Substitutions in a nanobody against a Digenea UPF0506 domain-containing protein

Target sequence: MQFTQTTSIFTALLMLLVVSNTERCGQLGEKCSRFYKDQLPCCWPNKCQQVDEYTGKCVTCIKTDEFCVDSSECCSKSCHLYLCT

Starting nanobody (VHH) sequence: QVQLVESGGGSVQAGGSLRLSCAASGNTSSIIVMGWFRQAPGKEREGVAALITKSDITYYADSVKGRFTVSLDNAKNTVYLQMNSLKPEDTALYYCAALAFGINVATGKWDKYDYWGQGTQVTVSA

Predicted complex (target, then binder):
């Protein structure tokens, strides 16, 4: 049985190109930030819950007294003055 | 303490433009978020736009994306809302708001503080 190395290398290169062109996102519990641009976004539909000025984590919904801009991202479905109620 | 003073509201016909200003004074170095909320008669208050003061990251309500722009003049501690292509449904009382983070002197703990302006009326006639 001969090895078809040319076909395997081409297939492997295509897979590497697809993977290298795929933008990653943060999974639940991974670090994120809404206050700094150099962090990956959370994988949709998860939200970045900013815990303090520097640190956030990816969550399913944002808890009471945490930063929000839209009511739909809060566990309470209510965002008042940039804080979930 | 932070004080917020809004200006620039008024009446305009649909399709027109207005620019709102919100000047912050007092302990402004603690402000992390500045932005705008609005409330129309009989409706709940909703967020319009927000800006993160350290990084200039902006957020917009879906209903205003592409029409409104929030910006900050750090030297004047003033946030602006440029409102273009105004529609009658944009009629509302517009509030400037700020969120600050700081150490609570009484407790020694990190805390969040919110500040509100008194609001400026925007009226868009058909």
């Amino acid at each position: 049985m001969q090895f078809t190395q040319t076909t395997s290398i081409f297939t492997a290169l295509l897979m590497l190109l697809v993977v290298s062109n795929t933008e990653r996102c943060g999974q639940l519990g991974e670090k994120c930030s809404r206050f700094y641009k150099d962090q990956l976004p959370c994988c949709w539909p998860n939200k970045c819950q900013q815990v303090d000025e520097y640190t956030g984590k990816c969550v399913t919904c944002i808890k009471t007294d945490e930063f929000c801009v839209d009511s739909s991202e809060c566990c309470s479905k209510s965002c008042h003055l940039y804080l979930c109620t | 303490q932070v004080q917020l003073v809004e200006s620039g509201g008024g009446s305009v016909q649909a399709g027109g433009s207005l620019r709102l200003s919100c000047a912050a004074s007092g302990n402004t170095s603690s402000i992390i978020v500045m932005g705008w909320f609005r409330q129309a008669p009989g409706k709940e208050r909703e967020g319009v736009a927000a800006l993160i003061t350290k990084s200039d990251i902006t957020y917009y309500a879906d209903s205003v994306k592409g029409r409104f722009t929030v910006s900050l003049d750090n030297a004047k501690n003033t946030v602006y809302l440029q409102m273009n292509s105004l529609k009658p449904e944009d009629t509302a009382l517009y509030y400037c708001a700020a969120l600050a983070f700081g150490i609570n002197v009484a407790t020694g703990k990190w805390d969040k503080y919110d500040y509100w302006g008194q609001g400026t009326q925007v009226t868009v006639s058909a």

The target site lay mostly in loops: R34 to K37, V51 to E53, D65 to F67, V69, D70 and L81 to L83, along with Q50 in a strand. Both chains were numbered sequentially, without an antibody numbering scheme. All structures were computer models, and effects on binding were predicted from them rather than measured.

Each design was built on and compared with the reference, the best sequence up to that point. All substitutions were in the nanobody. The starting sequence was the first reference and could not be placed reliably on the target.

The first design combined V33T/G35L in CDR1 with I52Y/S55I in CDR2, none of which had established contacts. It came out behind in the prediction. Its placement was also uncertain, so the contacts offered no explanation.

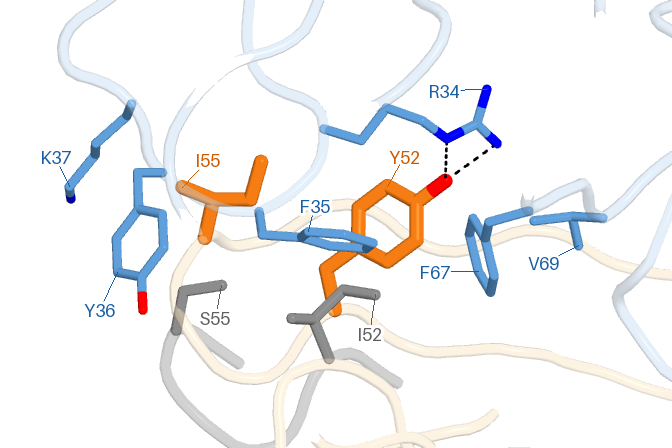
I52Y and S55I near target F35, Y36 and F67, with old side chains in gray, new ones in orange and target residues in blue. Dashes in these pictures mark polar contacts in a single prediction; a bond that most other predictions lack is treated as absent in the text.

G35A added a methyl group at a CDR1 position with no known partner. Predicted affinity was about the same, and the reference was kept. The binding mode remained unresolved.

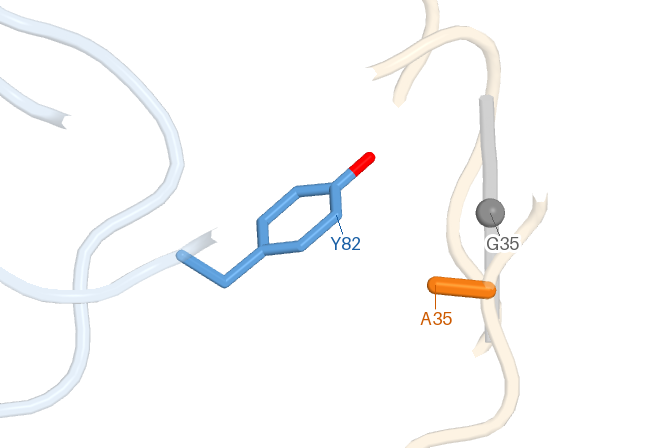
G35A beside target Y82.

G35D/I52L/F101Q changed a residue in each CDR, again with no earlier contacts to compare. The design came out roughly level and was not adopted. In its model, D35 lay against target Y82 and hydrogen-bonded to it, L52 touched target R34 and F35, and Q101 had no lasting partner. These contacts brought no net predicted gain.

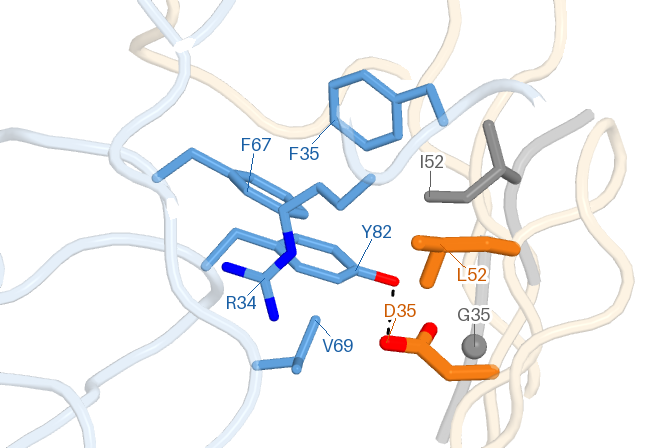
I52L and G35D with target R34, F35 and Y82.

D114P replaced an acidic CDR3 residue whose surroundings were still undefined. It came out ahead in the prediction and became the reference, now with a well-defined pose. P114 rested against target L83. A small nonpolar ring probably suited that leucine better than a carboxylate did, and proline may also have stiffened the base of the loop.

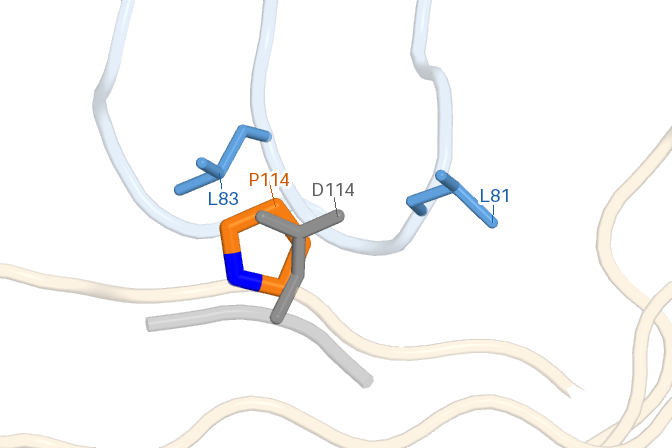
D114P near target L81 and L83.

I52G removed the CDR2 side chain that lay against target F35. Predicted affinity was lower. G52 made no consistent contact, and although nanobody S55 now leaned on F35, I57 lost target Y36 and the backbones of W36 and A49 lost their hydrogen bonds to target Y82. The isoleucine seemed both to cover F35 and to help seat the wider interface.

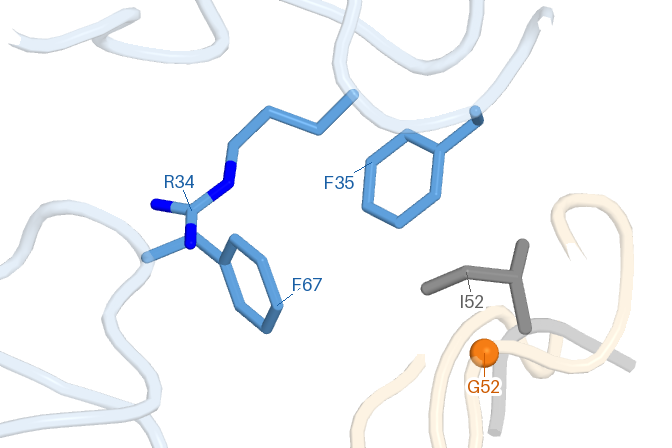
I52G with target R34, F35 and F67.

A97I enlarged a CDR3 residue that touched target Y82. Predicted affinity was essentially unchanged, and alanine was retained. I97 reached target L81 as well as Y82, and nanobody W110 picked up target E53. There was apparently room for a larger aliphatic group, but no clear benefit in filling it.

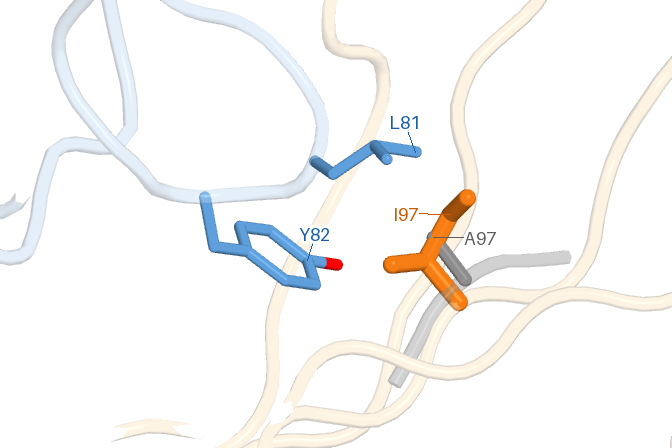
A97I beside target L81 and Y82.

I32W/V33Y/I52Y put aromatics in place of three aliphatic residues that all touched target F35. I32 also met target E53, and V33 met F67 and Y82. The design came out far behind in the prediction, and no dependable pose remained. The added rings may have crowded an already aromatic surface, though no single substitution could be blamed.

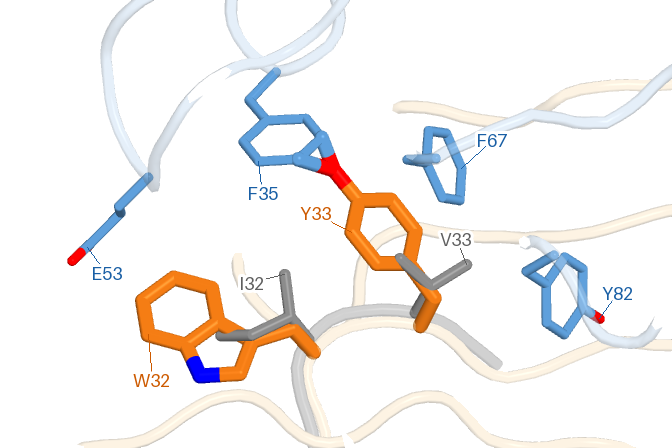
V33Y and I32W among target F35, E53, F67 and Y82.

Next came G35N/K54H/S55H/I57M. The G35 backbone had hydrogen-bonded to target Y82. In CDR2, K54 had formed a salt bridge with target E53, S55 had hydrogen-bonded to the F35 backbone, and I57 had lain along F35, Y36 and K37. Predicted affinity was much lower, and the nanobody could no longer be placed with confidence. Histidine is mostly neutral, so a weakened salt bridge was one plausible cause among several.

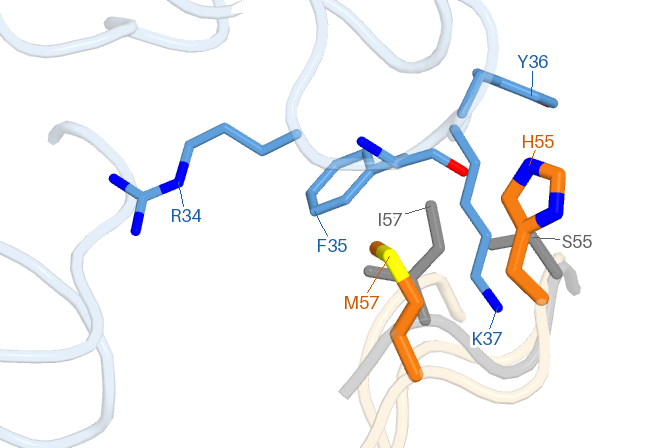
S55H and I57M beside target R34 to K37.

P114W exchanged the proline on target L83 for the largest aromatic side chain. This design fell behind in the prediction. W114 lay on target L81 and Y82 instead, while nanobody I52 gained target F67 and K54 gained Y36. However, V33 lost its contact with target Y82, as did the hydrogen-bonding backbones of G35 and W36. The indole probably disturbed the seating of that tyrosine.

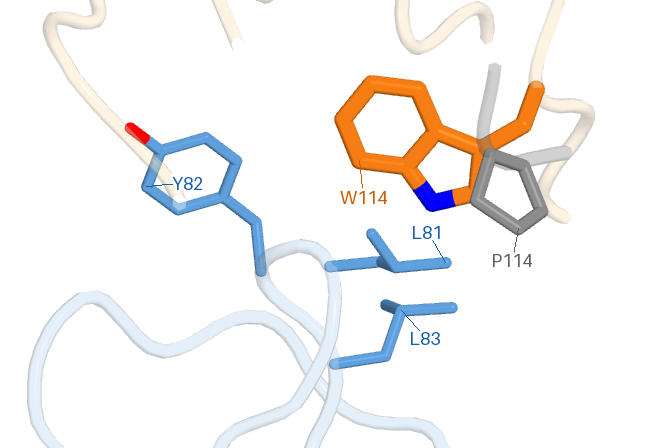
P114W with target L81, Y82 and L83.

K54H/Y59D/A97V altered the salt-bridge partner of target E53, the alanine beside target Y82, and Y59 in CDR2, which touched target V69 and hydrogen-bonded to the R34 backbone. Predicted affinity dropped sharply. The pose became uncertain, and losing either the positive charge or the aromatic ring could have been responsible.

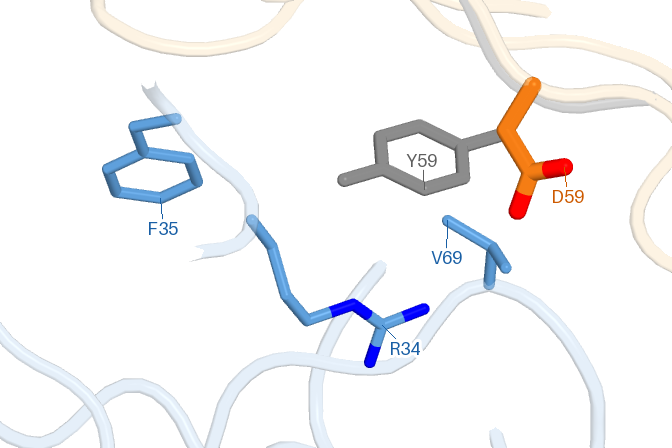
Y59D superimposed on the reference pose, near target R34, F35 and V69.

K54N/S55V/L99V/K112D changed the CDR2 partners of target E53 and the F35 backbone, together with two CDR3 residues. L99 had sat among target F67, Y82 and L83, while K112 had touched L83 and formed a salt bridge with E66. The design came out well behind in the prediction, without a reliable binding mode. Removing both lysines and placing an acid near E66 was probably unfavorable, although the valines may have contributed.

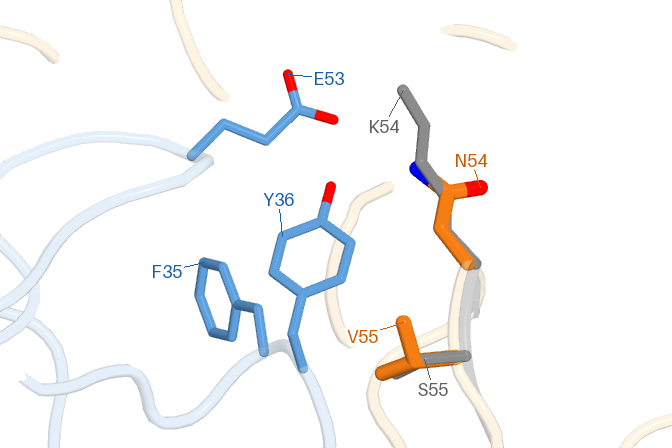
S55V and K54N superimposed on the reference pose, with target F35, Y36 and E53.

Y59D was then made alone, replacing the tyrosine that touched target V69 and the R34 backbone. Predicted affinity was far lower. The pose was again lost, so this substitution was enough by itself to produce a large predicted drop. A short, charged side chain would cover valine poorly and might be repelled by nearby target D70.

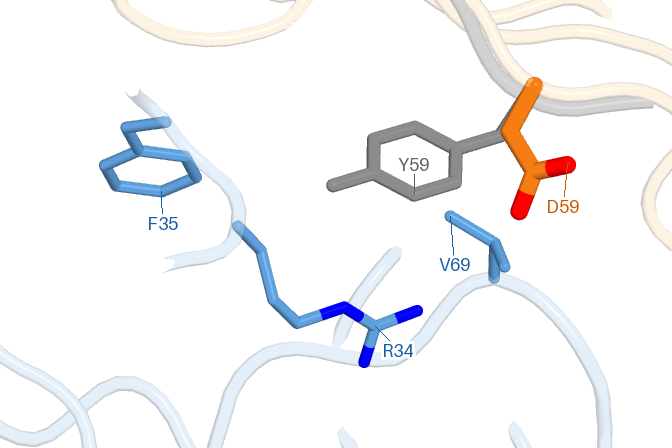
Y59D superimposed on the reference pose, beside target R34, F35 and V69.

I103Y changed a CDR3 residue with no persistent target contact. It came out ahead in the prediction and was carried forward. Y103 had no regular partner either, so the contacts did not explain the gain. An effect on loop shape was possible.

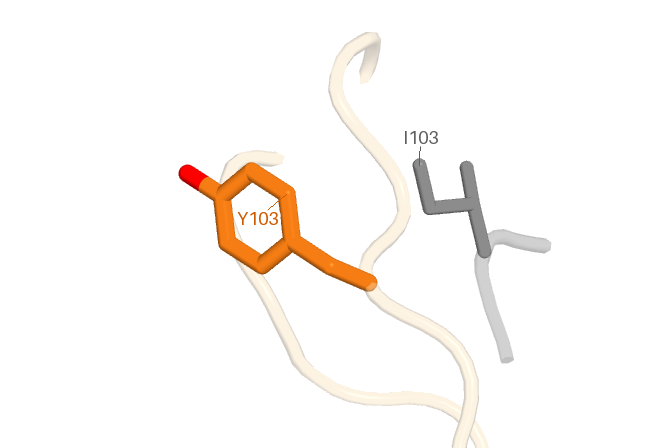
I103Y with the two binders superimposed and no target residue near enough to draw.

I32L/K54R/V105A/A106S varied the residue touching target F35 and E53, the lysine paired with E53, and two CDR3 residues that made no regular contact. Predicted affinity was higher, and all four substitutions entered the reference. L32 kept the same neighbors, R54 preserved the salt bridge, and A105 and S106 still had no partners. The interface chemistry was conserved, and the source of the gain was unclear.

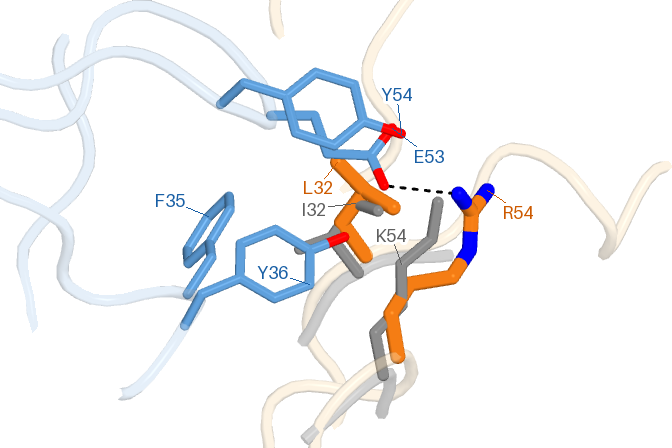
I32L and K54R with target F35, Y36, E53 and Y54.

V33I/A50L/S55V/K112R enlarged V33 and CDR2 residue A50, both against target Y82, and removed the S55 hydroxyl bonded to the target F35 backbone. It also replaced K112, which now bonded to the target V51 backbone besides meeting E66 and L83. The design came out far behind in the prediction.

I33 kept target F35 and F67 but lost Y82, which L50 still touched, and V55 lay along target F35 to K37. R112 kept the salt bridge, left L83 and bonded to the D65 backbone instead of V51. Nanobody R54 gained a hydrogen bond to target Y36, and F101 reached E53. The backbones of nanobody G35, W36 and A49 all lost their bonds to Y82, suggesting that extra bulk had displaced the tyrosine, though no substitution was isolated.

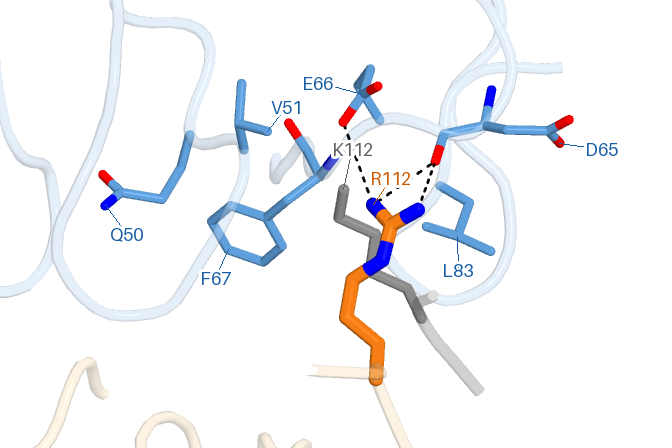
K112R among target V51, D65, E66 and L83.

G35L/Y59Q/F101K replaced the glycine bonded to target Y82, the tyrosine on target V69, and the CDR3 phenylalanine against target F35 and D52. Predicted affinity was much lower, and the model settled on no trustworthy pose. Crowding near Y82 and the loss of two aromatic faces were both plausible causes.

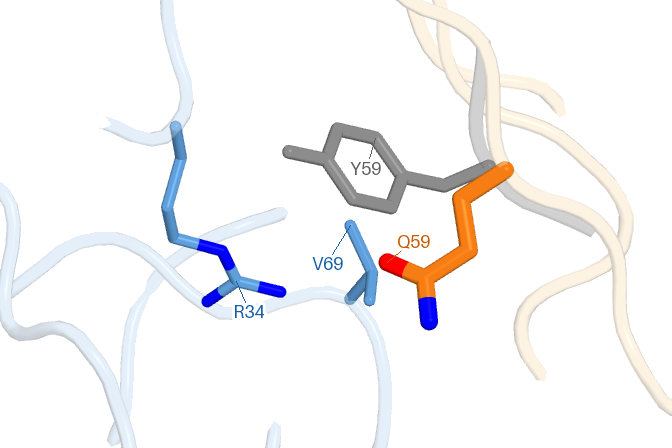
Y59Q superimposed on the reference pose, near target R34 and V69.

L32Y/R54F/S55I/A97L changed the leucine on target F35 and E53, the arginine paired with E53, the serine bonded to the F35 backbone, and the alanine on Y82. It finished far behind in the prediction. No contacts could be assigned reliably. F54 and I55 could not have made the earlier polar bonds, which may have mattered alongside the added bulk.

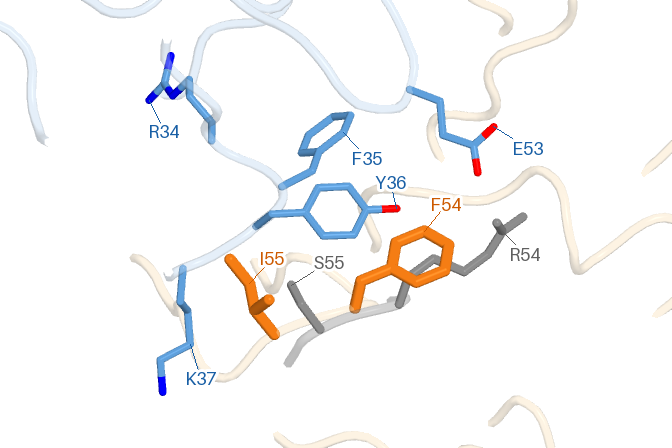
S55I and R54F with target F35, Y36, K37 and E53.

R54K/Y59W/G102T restored lysine opposite target E53, enlarged the ring that met target V69 and the R34 backbone, and changed a CDR3 glycine with no steady partner. Predicted affinity was higher, and this became the reference. K54 held the salt bridge, T102 made no consistent contact, and W59 lay on V69 without the hydrogen bond to R34. That bond therefore appeared dispensable, and aromatic cover probably mattered more, though the gain could not be credited to W59 alone.

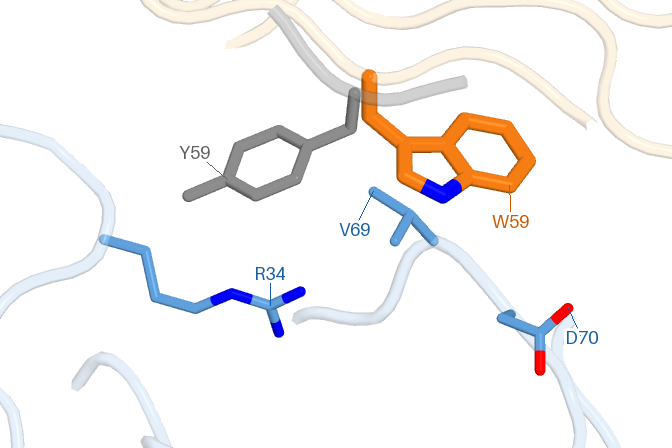
Y59W beside target R34, V69 and D70.

This design was the best overall, with a confidently modelled interface and far higher predicted affinity than the start. It carried I32L/Y59W/G102T/I103Y/V105A/A106S/D114P.

Final nanobody sequence: QVQLVESGGGSVQAGGSLRLSCAASGNTSSILVMGWFRQAPGKEREGVAALITKSDITWYADSVKGRFTVSLDNAKNTVYLQMNSLKPEDTALYYCAALAFTYNASTGKWDKYPYWGQGTQVTVSA

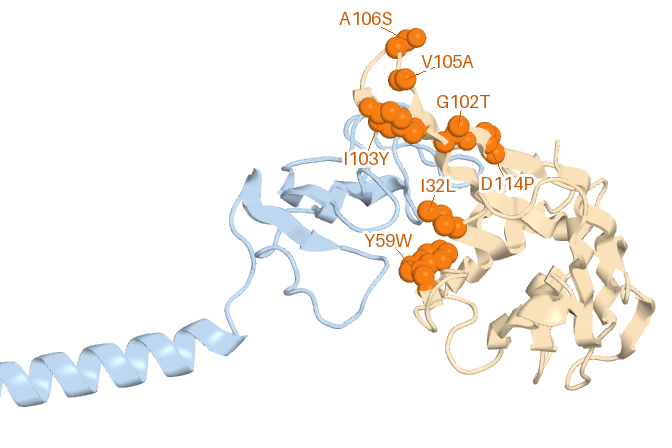
The final complex, with the target in pale blue, the nanobody in pale orange and side chains differing from the start as orange spheres.

Overall, the predictions favored a close fit around target Y82 and F35. Y82 bonded to the nanobody backbone at G35, W36 and A49, and was enclosed by V33, F37, A50, A97 and L99. Target F35 was covered by aliphatic residues at nanobody positions 32, 33, 52 and 57 and by F101, with S55 bonding to its backbone. Nanobody W110 lay on target V51 and D52, and framework W116 on L81.

Around this core, the favored designs had a compact proline at 114 on target L83, an aromatic at 59 on V69, and lysine or arginine at 54 opposite E53, with K112 opposite E66. Single substitutions argued against glycine at 52, aspartate at 59 and tryptophan at 114. Combined substitutions argued, less decisively, against removing the positive charges, replacing S55, or adding bulk at 33, 35 and 50.